# Mutating a nanobody against a Nocardioides DUF2314 protein

The target is a DUF2314 domain-containing protein from Nocardioides, or possibly one domain of it: MHPSGHNWEGENLKSVVCDHRQVPSNEHGSRDVDFVLGDGEALNREHPRTFEIPSREERERLKPGDLVKLLFEILRPEPEGPFAERMWVEVTEIVGDGYVGSLDNDPQVIRSVRPGGRIEFLPHHVIAIWDDGV

The starting nanobody, numbered sequentially along its chain: QVQLVESGGGSVQPGESLRLSCQASGRSISLFGMAWYRQAPGKQRELVARISYNGITAYGDSAWGRFTISRDNTRNTVYLQMTSLNVEDTAVYYCNGQDISGLLDDKFQSYWGRGTQVTVSS

Predicted complex (target, then binder):
């Protein structure tokens, strides 16, 4: 359990989209977040045929209950480990131009969030939308 | 089919600076996550710095505040600027890359360079 790894806003860590983010650590257990969300629009723009994502309109009209996949980029990957995890998040709230959701996966490497944990994200972070009808 | 070749290593005195380069060939690294790791004799390989495809950086504890990772996608190159070097920084430094665009099926390829020696001694 991370007794001081949470940010000042609670037990669940927030997702952060921030250029030049650095994670300082001179004290163990004081890290806030061990991931950032990947920019799915940027990945699609560079690889439109092999990294396909839902349309912007679909990503901008999500509702509570929708299930989306996000790319969780690992800030300090192990030498033999992955740089990212693709995990499902259930939308719980629409906030401004973005969303709040609940993590629907059990992470393999990331430790700053748990299943049910609160994830803030924007439409450009969404790399898939669950479509159980199709 | 990605090759990574490190350069810029060498011997320096404590307090000096050194810039490592990692030249990629075979494919563009513009959508790769890139990192520098190092391994000192008798120790496990450790993260020095990583940089995402869109420029988000993170540093290992030993490098924080002294080293800077950067990338130049037009030159297919990643750099590590090292300042205030001390003897504990002596190690082989390895460039690593992972193709983030290939993660849709939960598989990805990780590529390693052969390493470049950095020696800090008085």
């Amino acid at each position: 359990m991370h007794p001081s790894g949470h940010n000042w806003e609670g037990e669940n860590l927030k997702s952060v989209v921030c250029d030049h983010r650095q994670v300082p650590s001179n004290e163990h257990g004081s890290r806030d977040v061990d991931f950032v969300l990947g920019d799915g629009e940027a990945l699609n723009r560079e690889h439109p045929r092999t990294f396909e994502i839902p349309s912007r309109e679909e990503r901008e009209r999500l509702k509570p209950g929708d299930l989306v996949k996000l790319l969780f980029e690992i800030l300090r990957p192990e030498p033999e480990g992955p740089f990212a995890e693709r995990m499902w998040v259930e939308v719980t709230e629409i906030v401004g131009d973005g969303y709040v959701g609940s993590l629907d996966n059990d992470p393999q490497v990331i430790r700053s969030v748990r299943p049910g944990g609160r994830i803030e994200f924007l439409p450009h972070h969404v790399i898939a939308i669950w479509d159980d009808g199709v | 089919q990605v090759q990574l070749v490190e350069s810029g290593g060498g011997s320096v005195q404590p307090g000096e600076s050194l810039r490592l380069s990692c030249q990629a060939s075979g494919r563009s690294i513009s959508l790769f996550g890139m990192a520098w790791y190092r391994q000192a004799p008798g120790k496990q390989r450790e993260l020095v710095a990583r940089i995402s495809y869109n420029g988000i950086t993170a540093y290992g504890d030993s490098a924080w505040g002294r080293f800077t990772i950067s990338r130049d996608n037009t030159r297919n190159t990643v750099y590590l600027q090292m300042t205030s070097l001390n003897v504990e920084d002596t190690a082989v430094y390895y460039c690593n890359g992972q193709d983030i665009s290939g993660l849709l099926d939960d598989k990805f390829q990780s590529y390693w360079g052969r390493g470049t020696q950095v020696t800090v001694s008085s």

All structures and binding effects here are computed, not measured, and may be mistaken.

## Y to R at position 53, G to R at position 55

Q: How do two arginines in CDR2 affect the starting design?

A: They are predicted to be very damaging, so the start remains the incumbent, or best design so far. Binder Y53 hydrogen-bonds to the backbone of target D39 and rests against target L43, while binder G55 has no lasting contact. The mutant cannot be placed reliably, leaving the cause unclear.

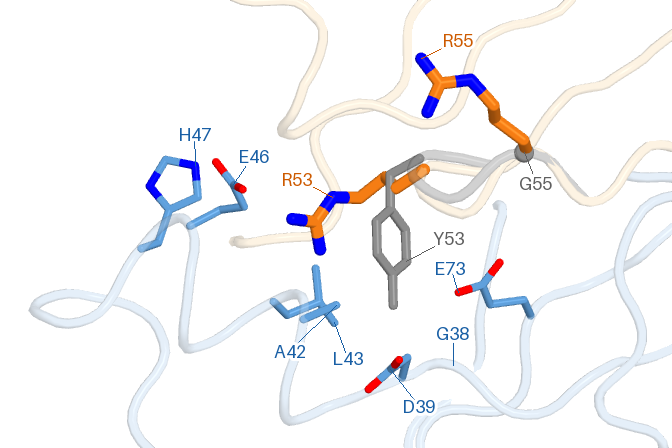
Arginines 53 and 55, overlaid on the earlier pose near target D39 and L43, with old side chains gray, new ones orange and target residues blue. Throughout, dashed lines are the polar contacts of just the one model drawn; the text counts only contacts that most of the models share.

## N to T at position 54, S to A at position 101

Q: What comes of these modest changes in CDR2 and CDR3?

A: The mutant is inferior by the score. Binder T54 gains a hydrogen bond to target E73, and position 101 trades contact with target H47 for a backbone hydrogen bond to target R86. The binder moves, however, and its Y37 loses contacts with target P77 and E78, which may offset the gains.

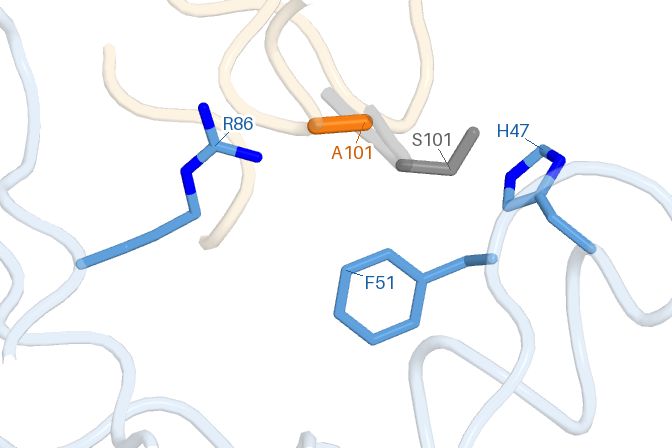
S to A at position 101, with target H47, F51 and R86.

## S to D at position 30, G to M at position 33, T to K at position 57

Q: Can CDR1 and CDR2 take two charges and a methionine?

A: The calculation strongly disfavors them. Binder S30 and T57 have no stable contacts, and G33 only grazes target F83. Methionine may crowd that spot, but no dependable model of the complex emerges to show it.

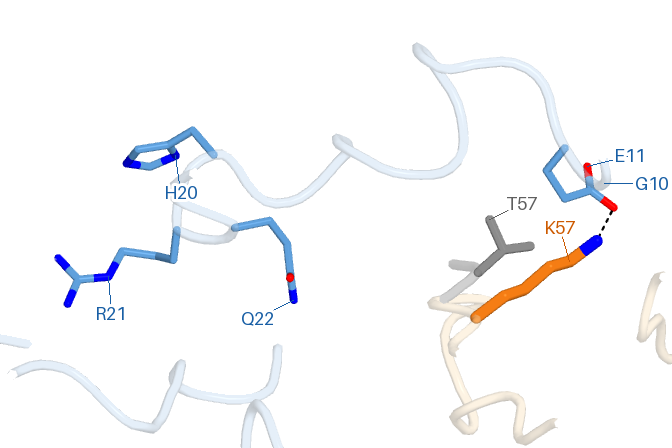
T to K at position 57, with target H20, R21 and Q22.

## Y to N at position 59, I to Y at position 100, G to M at position 102

Q: What if CDR2 loses a ring while CDR3 gains bulk?

A: This is expected to enhance affinity, and all three mutations enter the incumbent. Where binder I100 touched target L43, Y100 lies against target L71, E73 and F83, hydrogen-bonds to E73, and reaches target R86 through its backbone. Tyrosine suits such a mixed patch, offering a ring to nonpolar neighbors and a hydroxyl to the acid.

In the adjusted pose, binder N59 keeps the backbone bond to target R76, and M102 has no persistent contact. Y100 is a plausible contributor, but it is not tested alone.

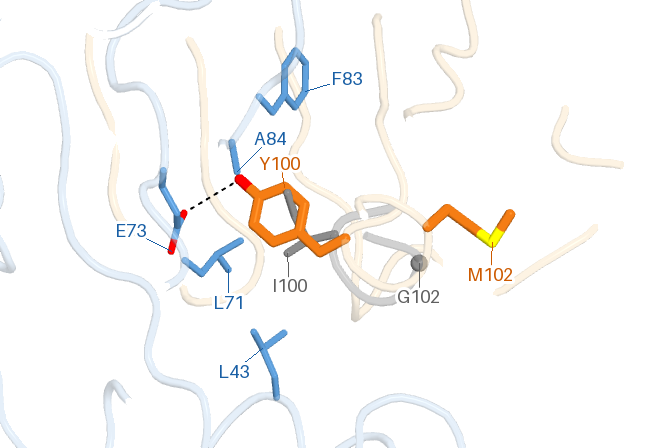
Tyrosine 100 and methionine 102, with target L71, E73 and F83.

## A to W at position 35, N to D at position 96

Q: How do a large ring and an acid fare here?

A: The mutant is far inferior by the score and has no trustworthy pose. Binder A35 and N96 both sit against target F83. Tryptophan may not fit there, and aspartate may be costly to bury beside a nonpolar ring.

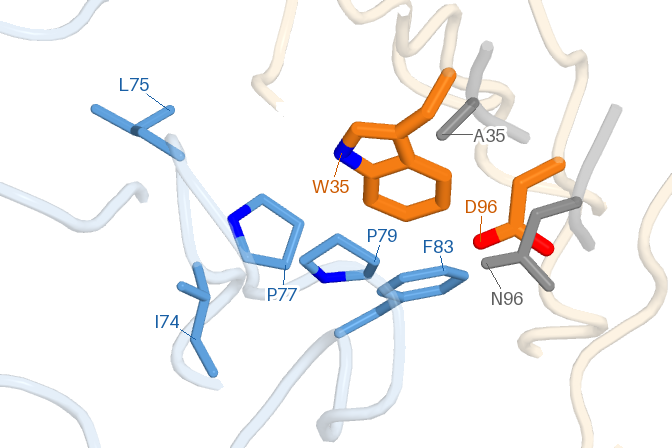
Tryptophan 35 and aspartate 96, with target P77, P79 and F83.

## S to D at position 30, Y to D at position 100

Q: What does an aspartate in each of CDR1 and CDR3 do?

A: The pair is expected to reduce affinity. Binder D30 loses the hydrogen bond that serine makes to target H47 in the incumbent. D100 gives up the tyrosine's contacts and puts a negative charge near target E73, so repulsion probably adds to the cost.

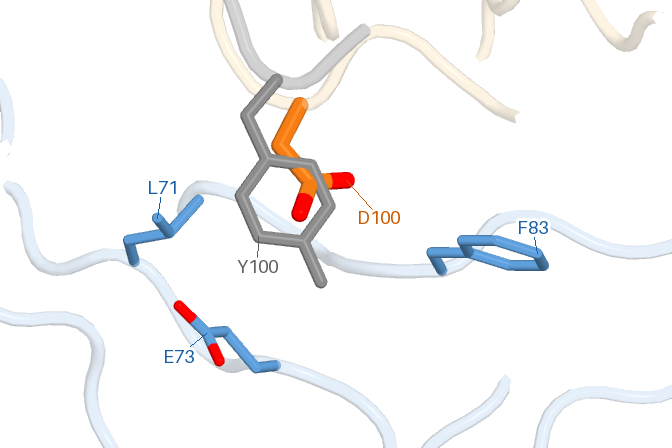
Y to D at position 100, with target L71, E73 and F83.

## I to A at position 56

Q: Does trimming this CDR2 side chain matter?

A: It is predicted to be advantageous, and A56 is carried forward. Neither residue holds a consistent target contact at this stage. The binder resettles, its S52 gaining a hydrogen bond to target E73 while its R50 loses a salt bridge to the same acid. These contacts do not clearly explain the improvement.

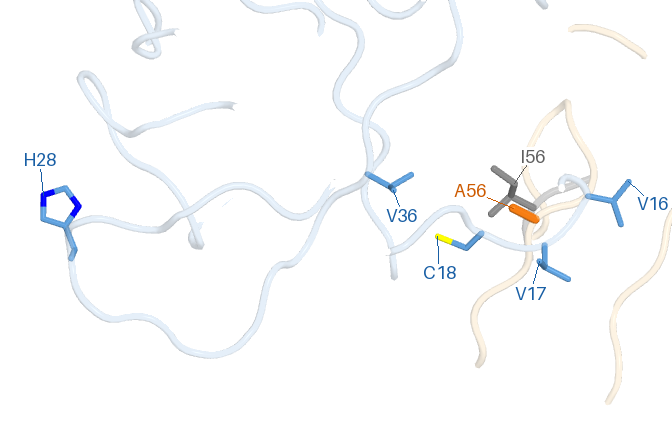
I to A at position 56, with target V16, H28 and V36.

## L to Y at position 31, G to H at position 33, S to R at position 101

Q: Is there room for three larger residues in CDR1 and CDR3?

A: The combination is heavily disfavored by the calculation. In the incumbent, binder L31 nestles against target L43 and H47, G33 skims target F83, and the S101 backbone bonds to target R86. Crowding or repulsion from R86 could be responsible, but the mutant's placement is too uncertain to tell.

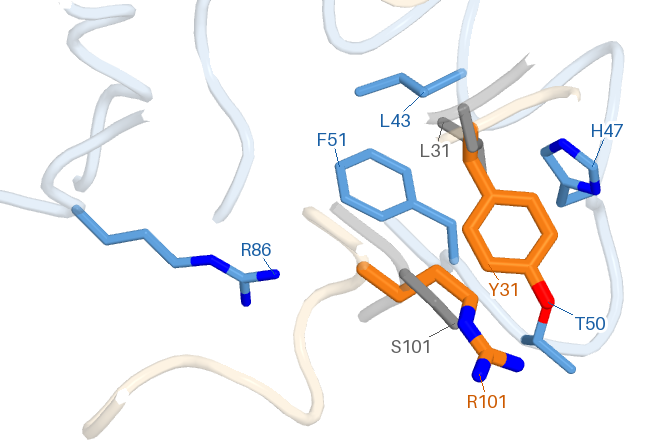
Tyrosine 31 and arginine 101, with target L43, H47 and R86.

## M to V at position 102

Q: Can valine stand in for this CDR3 methionine?

A: The swap is expected to reduce affinity. By now binder M102 leans on target F51 and forms a backbone-to-backbone hydrogen bond with target T50. V102 loses both and only brushes target R86. The short, branched side chain probably lacks the reach of methionine or alters the loop's shape.

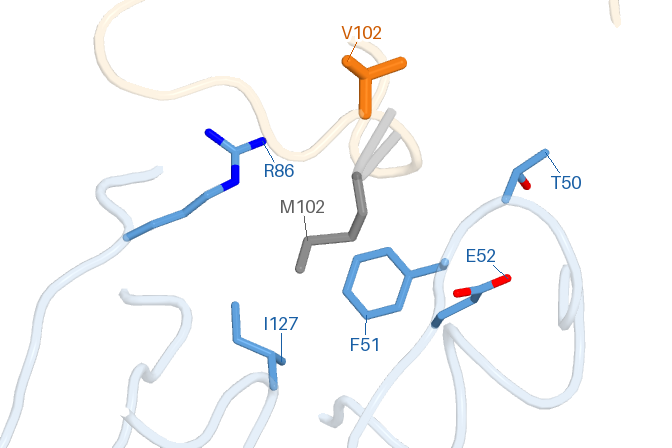
M to V at position 102, with target T50, F51 and R86.

## A to Y at position 58, D to E at position 105

Q: What follows from enlarging one residue each in CDR2 and CDR3?

A: The predicted damage is large. Binder Y58 makes fuller contact with target L75, but binder R50 loses its hold on that residue, suggesting competition for space. E105 also loses the backbone hydrogen bond that D105 made to target R86.

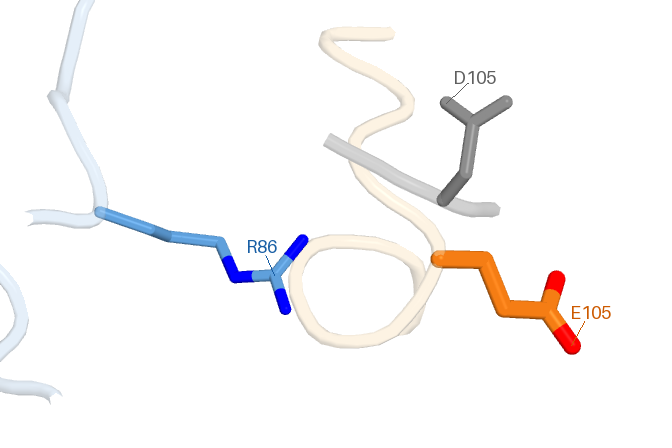
D to E at position 105, with target R86.

## Y to S at position 53, S to G at position 101

Q: And if one residue in each of those loops shrinks?

A: The mutant is superior by the score and becomes the incumbent. Binder S53 gives up the tyrosine's contacts with target D39 and L43 but hydrogen-bonds to target E73 through both side chain and backbone. G101 drops the bond to target R86 and lightly touches target T50.

The binder reseats, restoring its R50 salt bridge to E73 and bringing its L31 and Y37 against target F51 and F83, respectively. Serine may let CDR2 fit more closely around the acid, though either mutation could drive the gain.

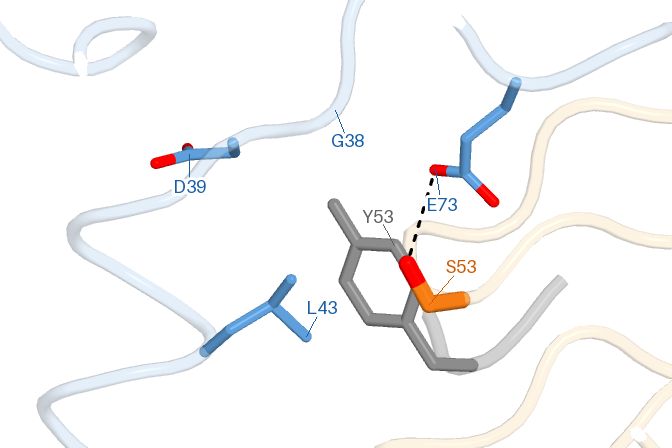
Y to S at position 53, with target D39, L43 and E73.

## A to K at position 35, N to H at position 54

Q: How are a lysine and a histidine received?

A: They are strongly disfavored by the calculation, which finds no convincing bound arrangement. Binder N54 hydrogen-bonds to the backbone of target D39 in the incumbent, and A35 touches target F83. Lysine, like tryptophan earlier, may be too big for position 35, although neither is tried alone.

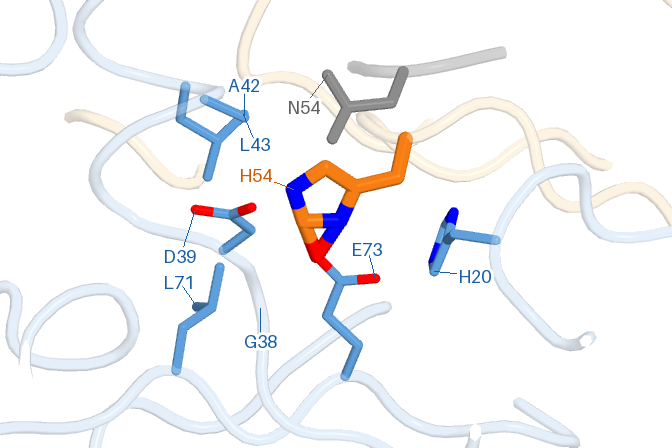
N to H at position 54, with target D39, L43 and E73.

## G to A at position 33, S to N at position 53

Q: Do small increases in size register in CDR1 and CDR2?

A: A large drop in affinity is expected. Neither new residue keeps a regular target contact, and the bonds from binder position 53 to target E73 vanish. Binder L31 slides from target H47 and F51 toward A42 and E46, suggesting that even a little extra bulk upsets the fit.

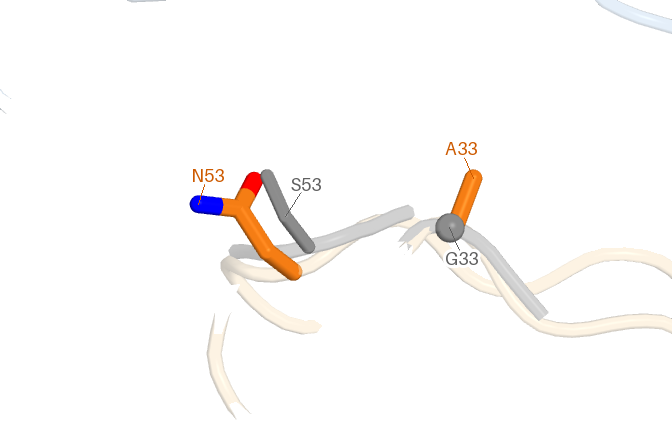
Asparagine 53 and alanine 33, with the old binder overlaid on the new pose and no target residue near enough to draw.

## S to A at position 52, A to R at position 56, G to I at position 101

Q: What happens when three small loop residues are replaced?

A: The result is far inferior by the score. Binder A52 touches target E73 more fully, R56 keeps the contact alanine now has with target V36, and I101 hardly meets target T50. The binder shifts and its N54 leaves target D39, which may account for part of the loss.

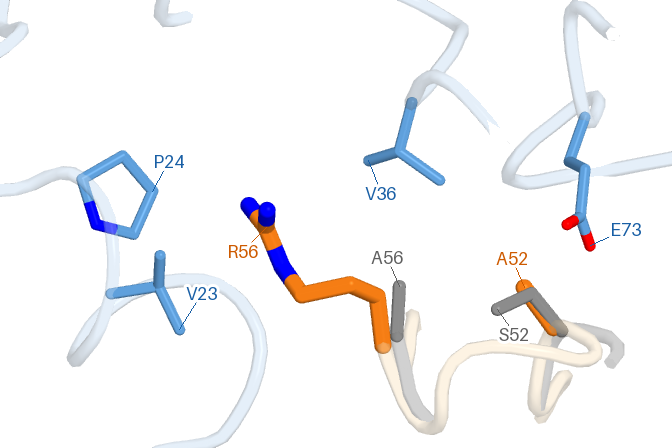
Arginine 56 and alanine 52, with target V36 and E73 and the old binder overlaid on the new pose.

## N to L at position 59, Y to S at position 100, D to N at position 106

Q: How does the incumbent respond to one CDR2 and two CDR3 mutations?

A: They are predicted to be severely damaging. Binder L59 preserves the backbone bond to target R76. S100, however, loses the ring's contacts with target L71, E73, F83 and A84, and N106 replaces a salt bridge to target R86 with a hydrogen bond to its backbone. Both losses are plausible causes.

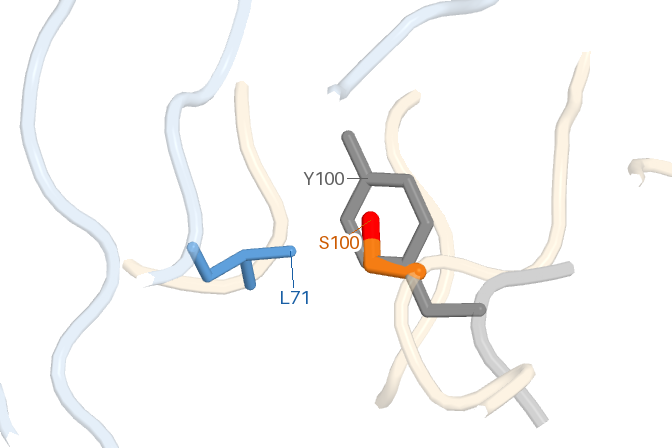
Y to S at position 100, with target L71 and the old binder overlaid on the new pose.

## S to Q at position 52

Q: What does a longer polar side chain do here in CDR2?

A: This single mutation is expected to reduce affinity sharply. Binder Q52 presses against target E73, which serine only grazed. Binder S53 loses its backbone bond to E73, and binder Y37 and R50 lose target F83. The added length seems to disturb its neighbors' contacts.

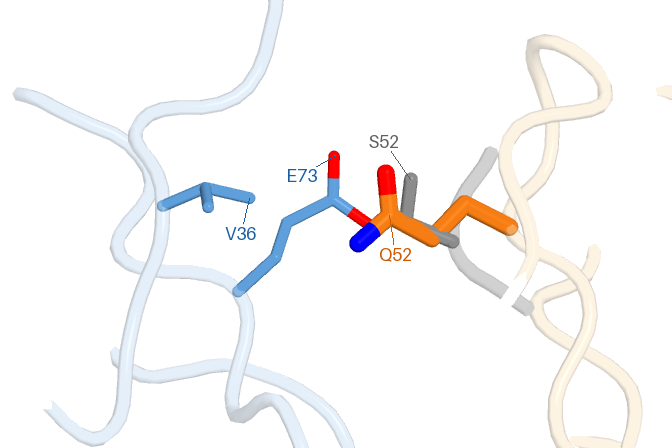
S to Q at position 52, with target V36 and E73.

## S to N at position 30, R to Y at position 50, S to I at position 53

Q: How does this trio in CDR1 and CDR2 compare?

A: The calculation disfavors it by a wide margin. Binder Y50 still lies against target L75, P77 and F83, but it offers target E73 a hydrogen bond in place of a salt bridge and drops arginine's bonds to the target backbone. I53 keeps only its backbone bond to E73, and N30 loses the bond to target H47. The thinner polar network probably matters.

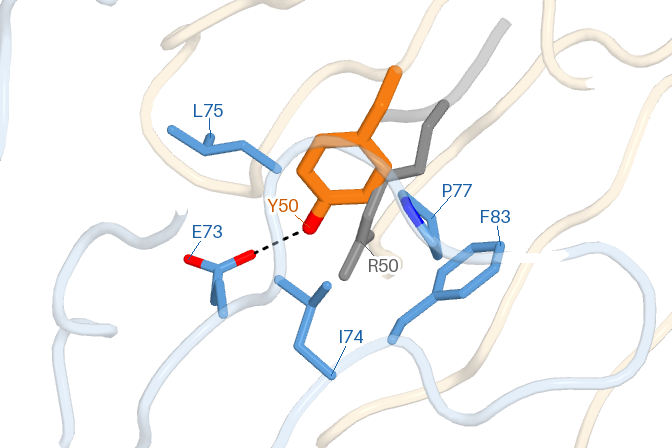
R to Y at position 50, with target E73, L75, P77 and F83.

## What the predictions favor

The best design carries S53, A56, N59, Y100, G101 and M102. It is far superior to the start by the score, with a confidently modelled interface: QVQLVESGGGSVQPGESLRLSCQASGRSISLFGMAWYRQAPGKQRELVARISSNGATANGDSAWGRFTISRDNTRNTVYLQMTSLNVEDTAVYYCNGQDYGMLLDDKFQSYWGRGTQVTVSS

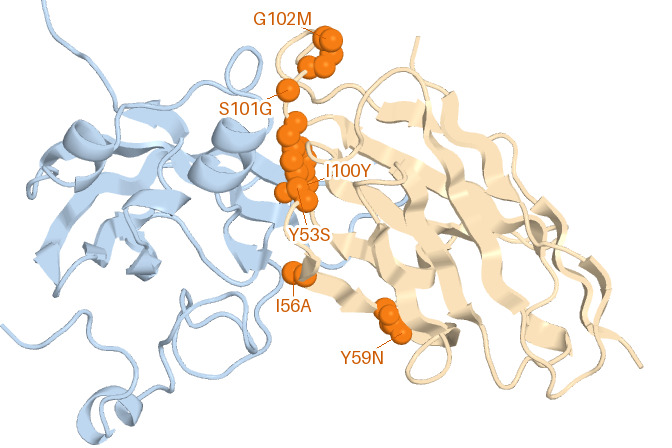
The final complex, with the target pale blue, the binder pale orange and mutated side chains as orange spheres.

The predictions favor a binder that surrounds target E73 with a positive charge and hydrogen-bond donors, here R50, S53 and Y100. They also favor covering target F83, using binder A35, Y37, R50, N96, Q98 and the ring of Y100.

At the edges, binder L31 supplies nonpolar contact with target L43, H47 and F51, while S30 and N54 hydrogen-bond to target H47 and D39. Binder D106 pairs its negative charge with target R86. Methionine is preferred to valine at binder position 102, although it has no clear contact in the final model.

The calculations argue against glutamine at binder position 52, an acid or serine in place of Y100, and added bulk at positions 33, 35 and 58. Apart from position 52, those warnings come from combined mutations, so the blame on any one residue is uncertain.